Editing a nanobody against a bacterial DUF2141 protein

A glutamate sits on a beta strand of the target, a bacterial DUF2141 domain-containing protein, offering a charged hydrogen-bond partner amid nonpolar neighbours. The binder facing it is a nanobody (VHH). All structures and binding effects here come from computation rather than measurement.

Target sequence: MFAFAAWVGAAHGAQADSGLSSQINKEGGVIVKVTPRRLAPGAETWEFEVVFDTHTVALAGDPARFSVLVDAQGRTHSPLQWEGDPPGGHHRKGVLRFKPEPGRDGMIELRIEGVGGVPIRLFRWRLP

Starting nanobody: QVQLVESGGGLVQAGGSLRLSCAASGSIFSINARGWYRQAPGKQRELVAAITFLEVTFYADSVKGRFTISRDNAKNTVYLQMNSLKPGDTAVYYCNLIYYDMGRLHEYWGQGTQVTVSS

Predicted complex (target, then binder):
Amino acid sequence: MFAFAAWVGAAHGAQADSGLSSQINKEGGVIVKVTPRRLAPGAETWEFEVVFDTHTVALAGDPARFSVLVDAQGRTHSPLQWEGDPPGGHHRKGVLRFKPEPGRDGMIELRIEGVGGVPIRLFRWRLP
Amino acid sequence: QVQLVESGGGLVQAGGSLRLSCAASGSIFSINARGWYRQAPGKQRELVAAITFLEVTFYADSVKGRFTISRDNAKNTVYLQMNSLKPGDTAVYYCNLIYYDMGRLHEYWGQGTQVTVSS
């Protein structure tokens, strides 16, 4: 029985590390690095810095339309916007902004879909 | 429990079309991905098409431009529109539903529907 975990397993790039450090996923010829920048309930927005880097894949689309945040209760939140480099290059850096979610402990998860032909990448953090 | 029910398979002449449906019922986690796979006699099961929660699609090279995957989340149903069918598309087609919950992969499969393309 067999392994379709590979296309969903490509999404297993998320680190099991606690804390709010950067996490990196290297799949589909694209390196994706995500760094939480603002996750406090009092912040105007929650922000994740995202860097896409590749030698071989044209980086297309609007990350706000192919990313979703999953909160500790399993609810999904769409980005408010992507503020960063435009599509078409081999290096894109910017910020995904979300409406803040007050008062939580547990796991949050940023999911990025479809970059470099990889169906889903998972980036997970434990909130204090 | 999740159960998947496939329909729409059958016999069709080369060049024809079929539309497969796969309805999911039971306790369905909303953040899921859906896929269609096929297995011909003597071959390993292969991915034909997949669609993510955000509706990003993926296709095997052999079916690009001929097949279209889509989903209706209100009906918990995934579809595969198969156009310009070739004898090489003959196989048992299986749908699946997958999701992550608490870091664990959950995977469910239908029982399959036969598609036969005559020349």

Residues are numbered sequentially along each chain, without an antibody scheme. The glutamate is the target's E113, and the binder's CDR2 loop reaches it through T52 and L54. CDR1 lies against the target's V70 and T76, CDR3 against its H12 and L122, and several binder residues meet F4 or W7 near its N-terminus. Each trial makes one edit to the incumbent, the best design so far, and is compared with it.

1. Would Y100Q help or hurt the interaction with the target? It is predicted to hurt. The binder's Y100, in CDR3, rests against the target's H12 and L122, and with glutamine there the model cannot place the binder reliably. A flexible amide is probably a poor substitute for a broad ring against these side chains. The starting design remains the incumbent.

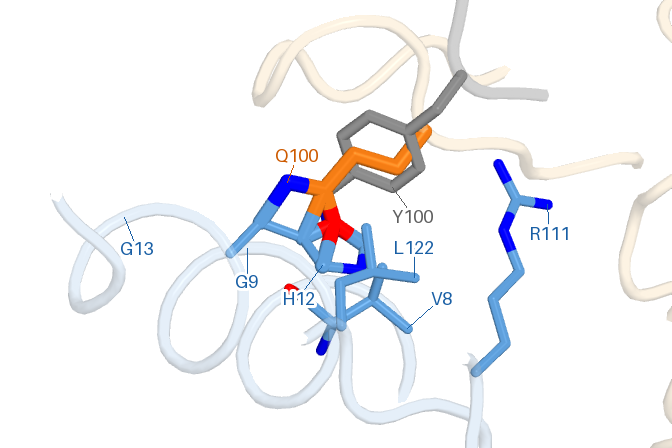
Y100Q near the target's H12, R111 and L122, with the old side chain in gray, the new one in orange and target residues in blue. Each close-up shows one of several predicted models, with close polar atoms joined by dashes; some don't hold up in repeat predictions, and the text doesn't count them.

2. Is there reason to worry that I31T might wreck binding? No, it is predicted to enhance binding greatly. In CDR1, I31 leans on the target's V70 and T76, whereas T31 hydrogen-bonds to the target's R111. The binder's F53 also gains contact with the target's V68. Threonine keeps isoleucine's branched shape while adding a hydroxyl, and a polar partner for the arginine seems worth more than the lost packing. This design becomes the incumbent.

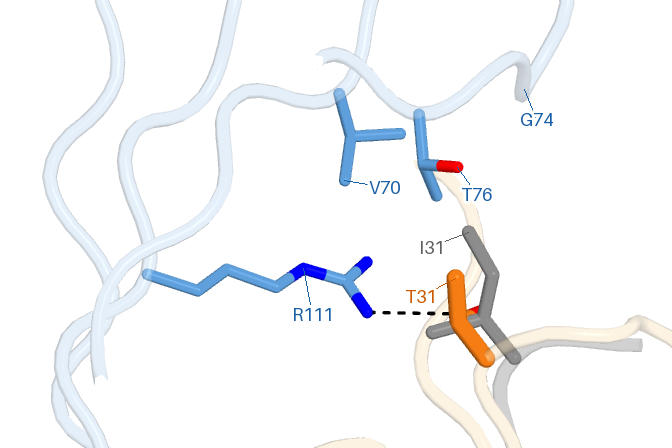
I31T with the target's V70, T76 and R111.

3. Would Y100E make the binder better? Probably not; predicted binding is far worse. In the incumbent, Y100 lies on the target's I120 and L122 while its backbone hydrogen-bonds to R111. The glutamate variant has no dependable pose. Despite the nearby arginine, a carboxylate seems ill suited to covering these aliphatic side chains, so Y100 stays.

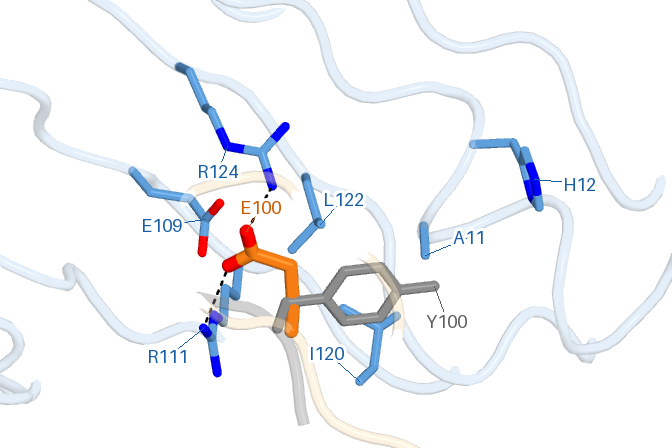
Y100E near the target's R111, I120 and L122.

4. Is the predicted binding with Y100R increased, decreased or unchanged? Decreased, by a wide margin. Arginine replaces the ring that covers the target's I120 and L122, and again no convincing complex emerges. Neutral, negative and positive polar side chains have all fared worse than tyrosine, which suggests that the missing aromatic surface matters more than the sign of the charge.

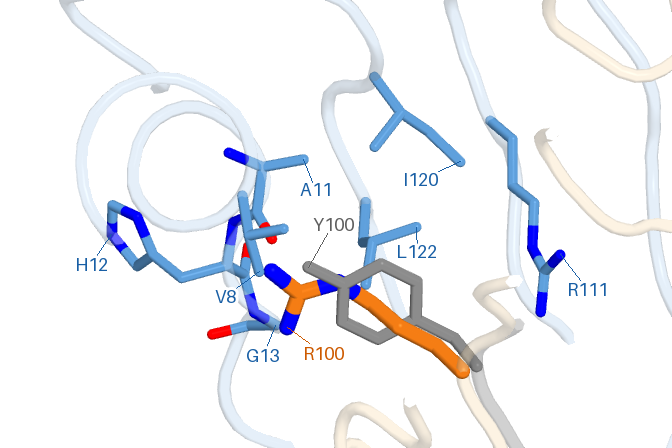
Y100R laid onto the earlier design's pose, near the target's R111, I120 and L122.

5. Is L105T harmful or helpful to the complex? Harmful, in the prediction. The binder's L105, further along CDR3, nestles against the target's V8, but the shorter threonine only grazes V8 and H12. Leucine's reach and nonpolar tip probably make a contact that threonine cannot, and the edit is dropped.

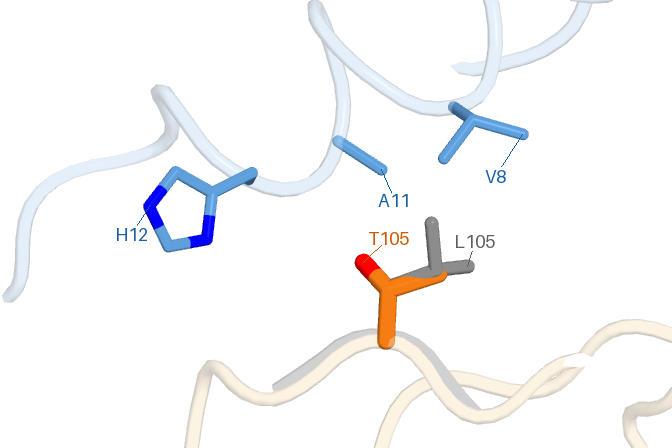
L105T with the target's V8, A11 and H12.

6. Would T52D help or hurt the interaction? It is expected to hurt badly. T52 in CDR2 hydrogen-bonds to the target's E113 and fits against both E113 and P119. With aspartate, the binder's placement becomes uncertain. Aspartate normally cannot donate a hydrogen bond through its side chain, and it would bring a negative charge up against the glutamate, a plausible double penalty. T52 stays.

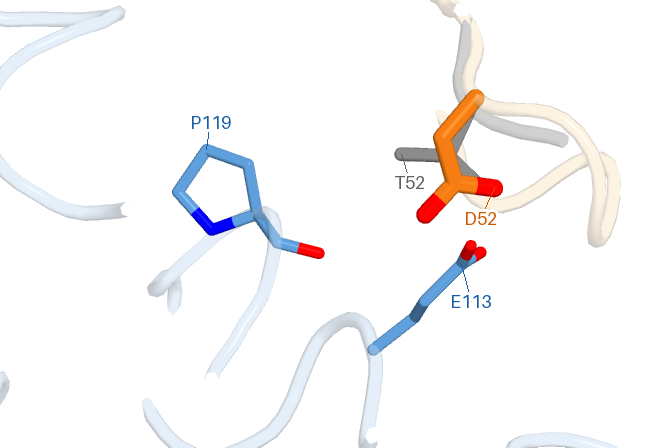
T52D laid onto the earlier design's pose, beside the target's E113 and P119.

7. Should M102G raise fears for binding? Yes, binding is predicted to worsen. The binder's M102, in CDR3, only brushes the target's R124, and glycine does the same. The contacts therefore leave the decline unexplained, though glycine can make a loop more flexible. The incumbent holds.

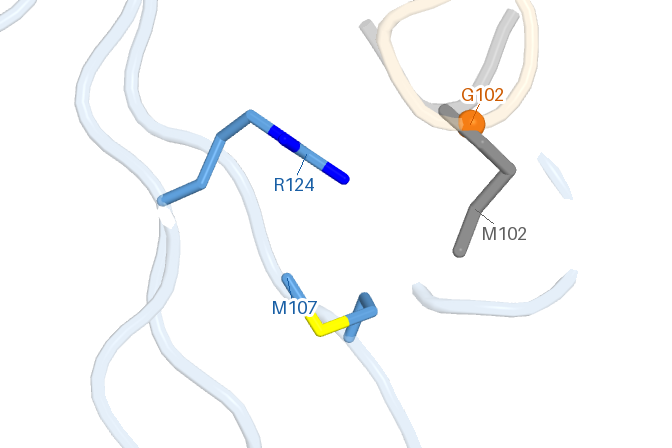
M102G near the target's M107 and R124.

8. Would T52P make the binder better? Probably not; it looks far worse in the model, which finds no reliable pose. Proline has no hydroxyl to replace threonine's bond to the target's E113, and its ring restricts the backbone of CDR2. Since it is uncharged, repulsion cannot be the only way to upset this position, and the lost hydrogen bond is a likely common cause.

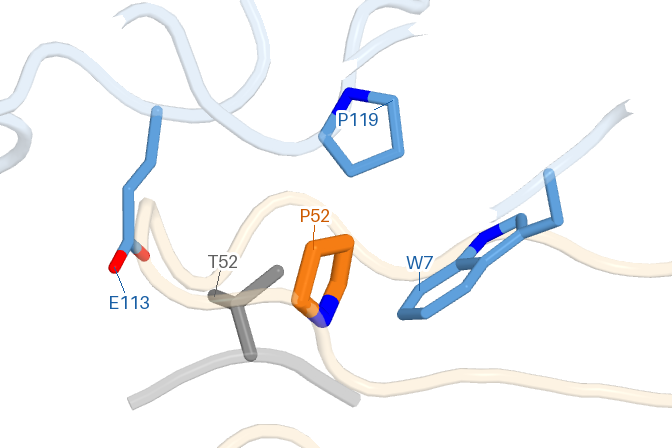
T52P laid onto the earlier design's pose, with the target's W7, E113 and P119.

9. Classify the predicted effect of M102Y on binding as increased, decreased or unchanged. Decreased. Tyrosine, like methionine, makes only glancing contact with the target's R124, so the larger ring finds no new surface. Both shrinking and enlarging this side chain have now cost something, for reasons the contacts do not reveal. M102 stays in the incumbent.

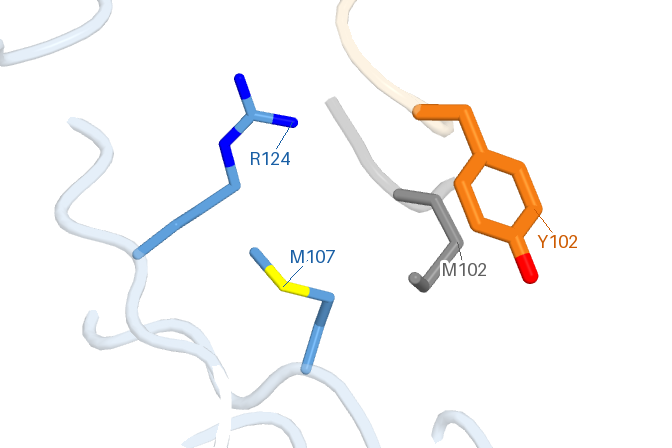
M102Y near the target's M107 and R124.

10. Is G103K harmful or helpful to the complex? It is computed to be harmful. G103 in CDR3 skims the target's E109 and R124, while lysine makes no lasting contact. Elsewhere, the binder's Y100 loses its backbone bond to the target's R111, T52 stops packing on E113, and T31 trades its side-chain bond to R111 for a backbone one. The binder's F29 and S30 pick up the target's G74, evidently too little to compensate. Such distant changes suggest that a side chain here disturbs how the binder sits, and the edit is not kept.

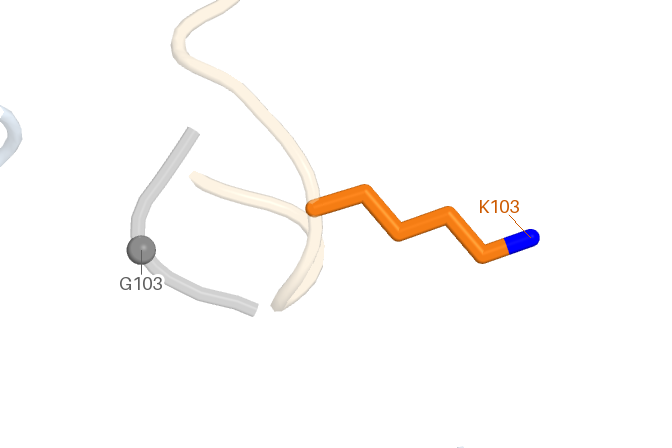
G103K with the old binder laid onto the new pose and no target residue close enough to be drawn.

11. Would L54Y help or hurt the interaction? The prediction is that it hurts severely. L54 in CDR2 tucks among the target's F66, S67, V68 and E113, and its backbone hydrogen-bonds to E113. The tyrosine variant cannot be positioned with confidence. A long, flat ring probably does not fit the space that leucine fills, so L54 stays.

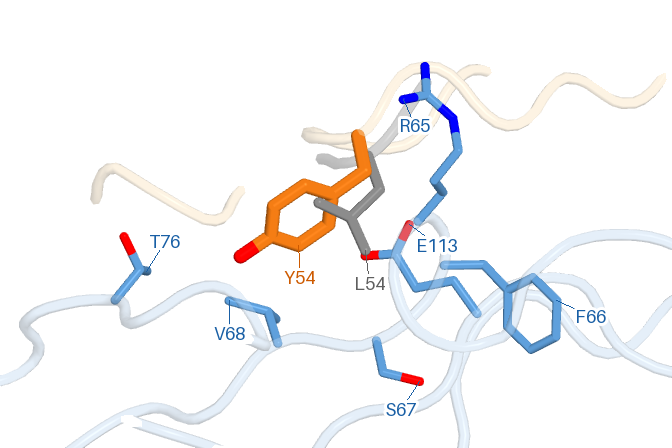
L54Y laid onto the earlier design's pose, among the target's F66, S67, V68 and E113.

12. Is E55T a threat to binding? No, it seems to leave predicted binding about where it was. In CDR2, both E55 and T55 have only marginal contact with the target's E113. Removing a negative charge near a glutamate might look attractive, but this side chain appears too peripheral for that to matter. The incumbent keeps E55.

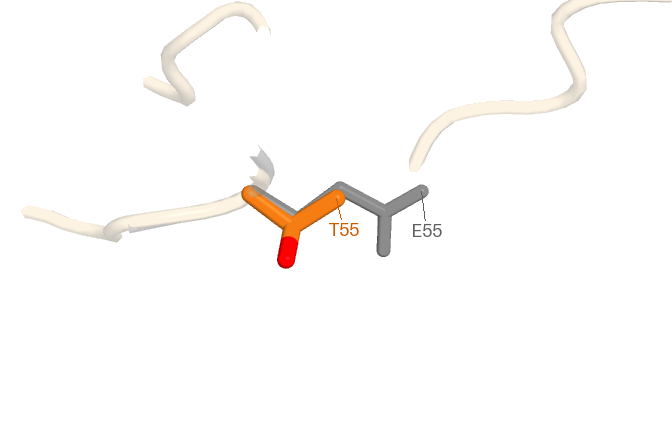
E55T, with no target residue close enough to be drawn.

13. Would T52R make the binder better? Probably not; modelled binding is much worse, and no trustworthy pose is found. Arginine could in principle form a salt bridge with the target's E113, but it is far longer than the threonine lodged against E113 and P119. Together with aspartate and proline, it suggests that this spot needs a hydrogen-bond donor of compact size. T52 stays.

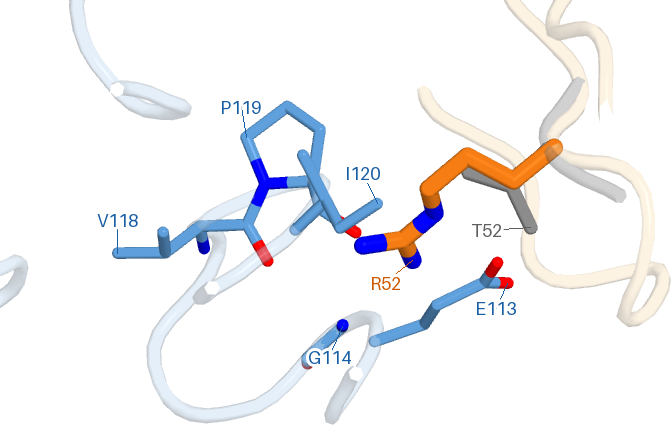
T52R laid onto the earlier design's pose, near the target's E113, P119 and I120.

14. Does M102E leave predicted binding increased, decreased or unchanged? Essentially unchanged. Glutamate remains at the fringe of the target's R124, as methionine does, without forming a salt bridge. The binder's Y100 gains a hydrogen bond to the backbone of the target's V8, but this brings no clear advantage. The position tolerates a charge, though the edit is not carried forward.

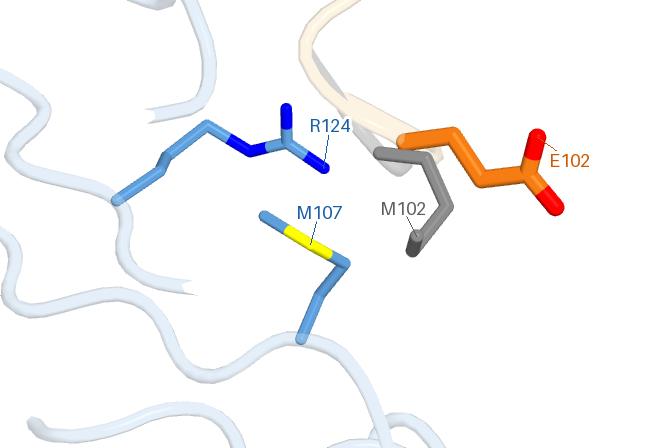
M102E near the target's M107 and R124.

15. Is G103Y harmful or helpful to the complex? Very harmful, according to the model. Tyrosine gives up glycine's faint contact with the target's E109 and R124 and finds no stable partner. As with lysine, the binder's F29 and S30 reach the target's G74 and T31 gains a backbone bond to R111, while Y100 loses its bond to R111 and T52 its packing on E113. Similar changes from such different side chains suggest that CDR3 needs glycine's small size or backbone freedom here. G103 stays.

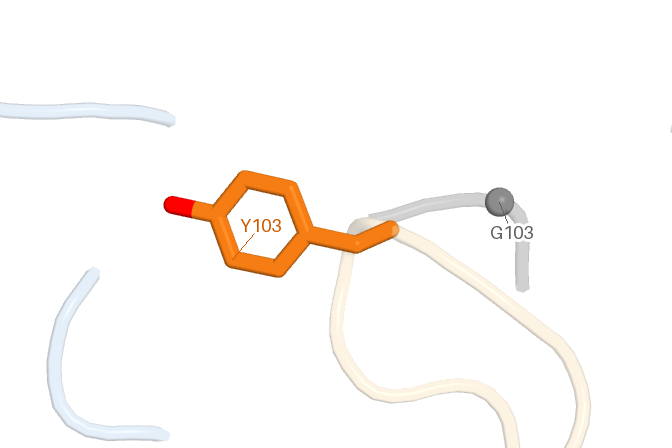
G103Y with the old binder laid onto the new pose and no target residue close enough to be drawn.

16. Would F58N help or hurt the interaction? It is predicted to help. F58 in CDR2 lies over the target's G117 and P119, whereas N58 sits against G114 and G117 and hydrogen-bonds to the backbone of G114. Glycines leave a loop's backbone exposed, which plausibly suits a small amide. The pose also shifts: the binder's A33 meets the target's I120, V56 meets F66, and the backbone of F53 bonds to E113, while Y37 and A50 leave the target's F4 and W7. The gain may owe as much to this reseating as to the asparagine's own bond. This design is the new incumbent, carrying I31T and F58N.

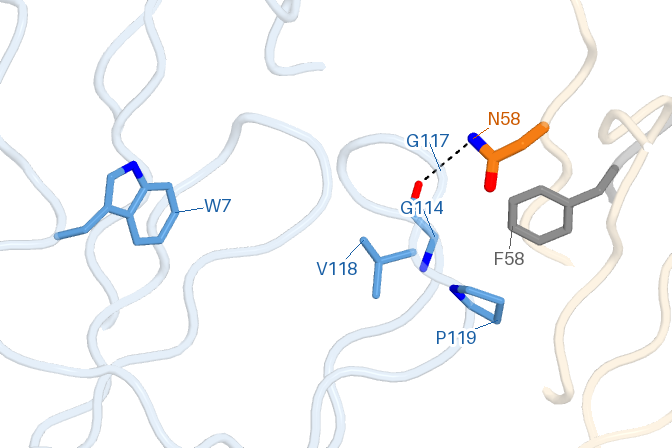
F58N with the target's G114, G117 and P119.

17. Is there cause to worry that L54I might wreck binding? Yes, binding is predicted to worsen sharply. Leucine still sits among the target's F66, S67, V68 and E113, with its backbone bonded to E113, and isoleucine leaves the pose unresolved. The two are isomers, but isoleucine branches closer to the backbone. Alongside the tyrosine result, this implies a site that selects for shape as well as hydrophobicity, so L54 stays.

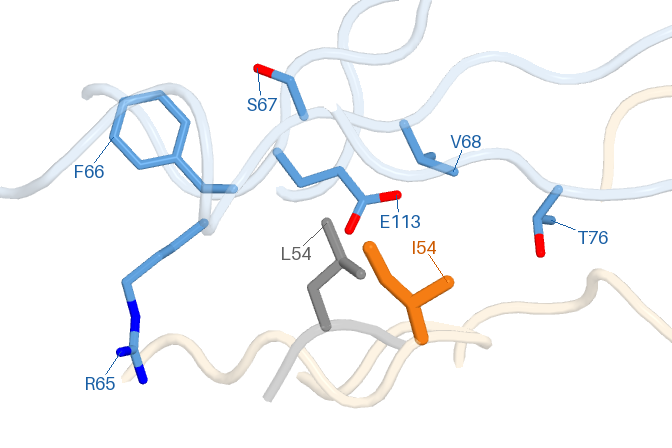
L54I with the target's F66, S67, V68 and E113.

18. Would M102R make the binder better? Probably, yes; predicted binding improves. Methionine just reaches the target's R124, and arginine lightly touches both R124 and E109, while the binder's V56 loses its contact with E113. Attraction to E109 is conceivable, but no salt bridge appears and the contacts do not settle the cause. The earlier edits at 102 were also made before F58N shifted the pose, which limits comparison. This design becomes the incumbent.

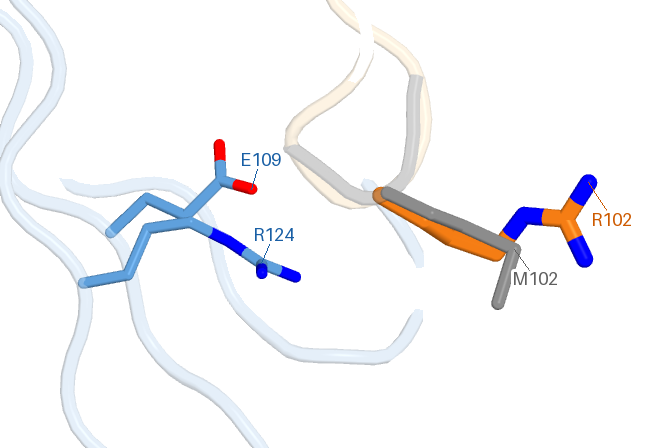
M102R with the target's E109 and R124.

The best design overall carries I31T, F58N and M102R. It is predicted to bind far better than the starting nanobody, with a confidently modelled interface.

Final nanobody: QVQLVESGGGLVQAGGSLRLSCAASGSIFSTNARGWYRQAPGKQRELVAAITFLEVTNYADSVKGRFTISRDNAKNTVYLQMNSLKPGDTAVYYCNLIYYDRGRLHEYWGQGTQVTVSS

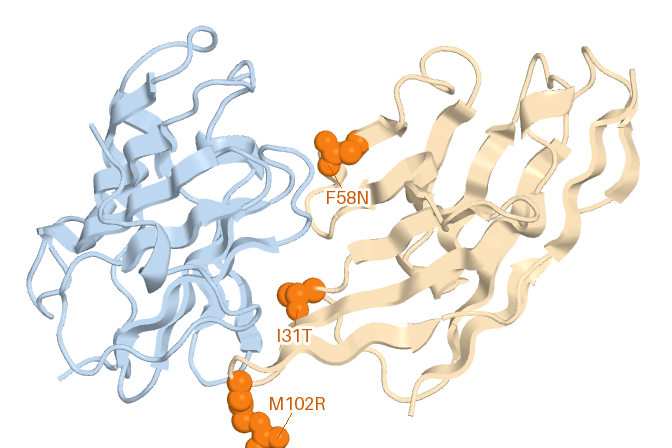
The whole final complex, with the target in pale blue, the binder in pale orange and the side chains that differ from the start as orange spheres.

The predictions favor a binder anchored on the target's strand residues E113 and R111. At E113, they favor a small hydroxyl-bearing side chain at binder position 52 and a leucine at 54, which bonds through its backbone while fitting against the target's F66, S67 and V68. At R111, they favor threonine at 31 and the backbone of Y100, whose ring covers the target's I120 and L122. Around these anchors, the binder's F53 rests on the target's T76, V56 on F66 and G114, and I98 on P119.

Beside the target's glycine-rich loop, asparagine at 58 is preferred to phenylalanine, although only its contact with G117 persists in the final model. At the edge, arginine is the best residue tried at 102, for uncertain reasons, and position 55 seems indifferent between glutamate and threonine. The predictions argue against charge or proline at 52, a differently shaped side chain at 54, a flexible polar replacement for Y100, a large side chain in place of G103, and shortening L105 to threonine.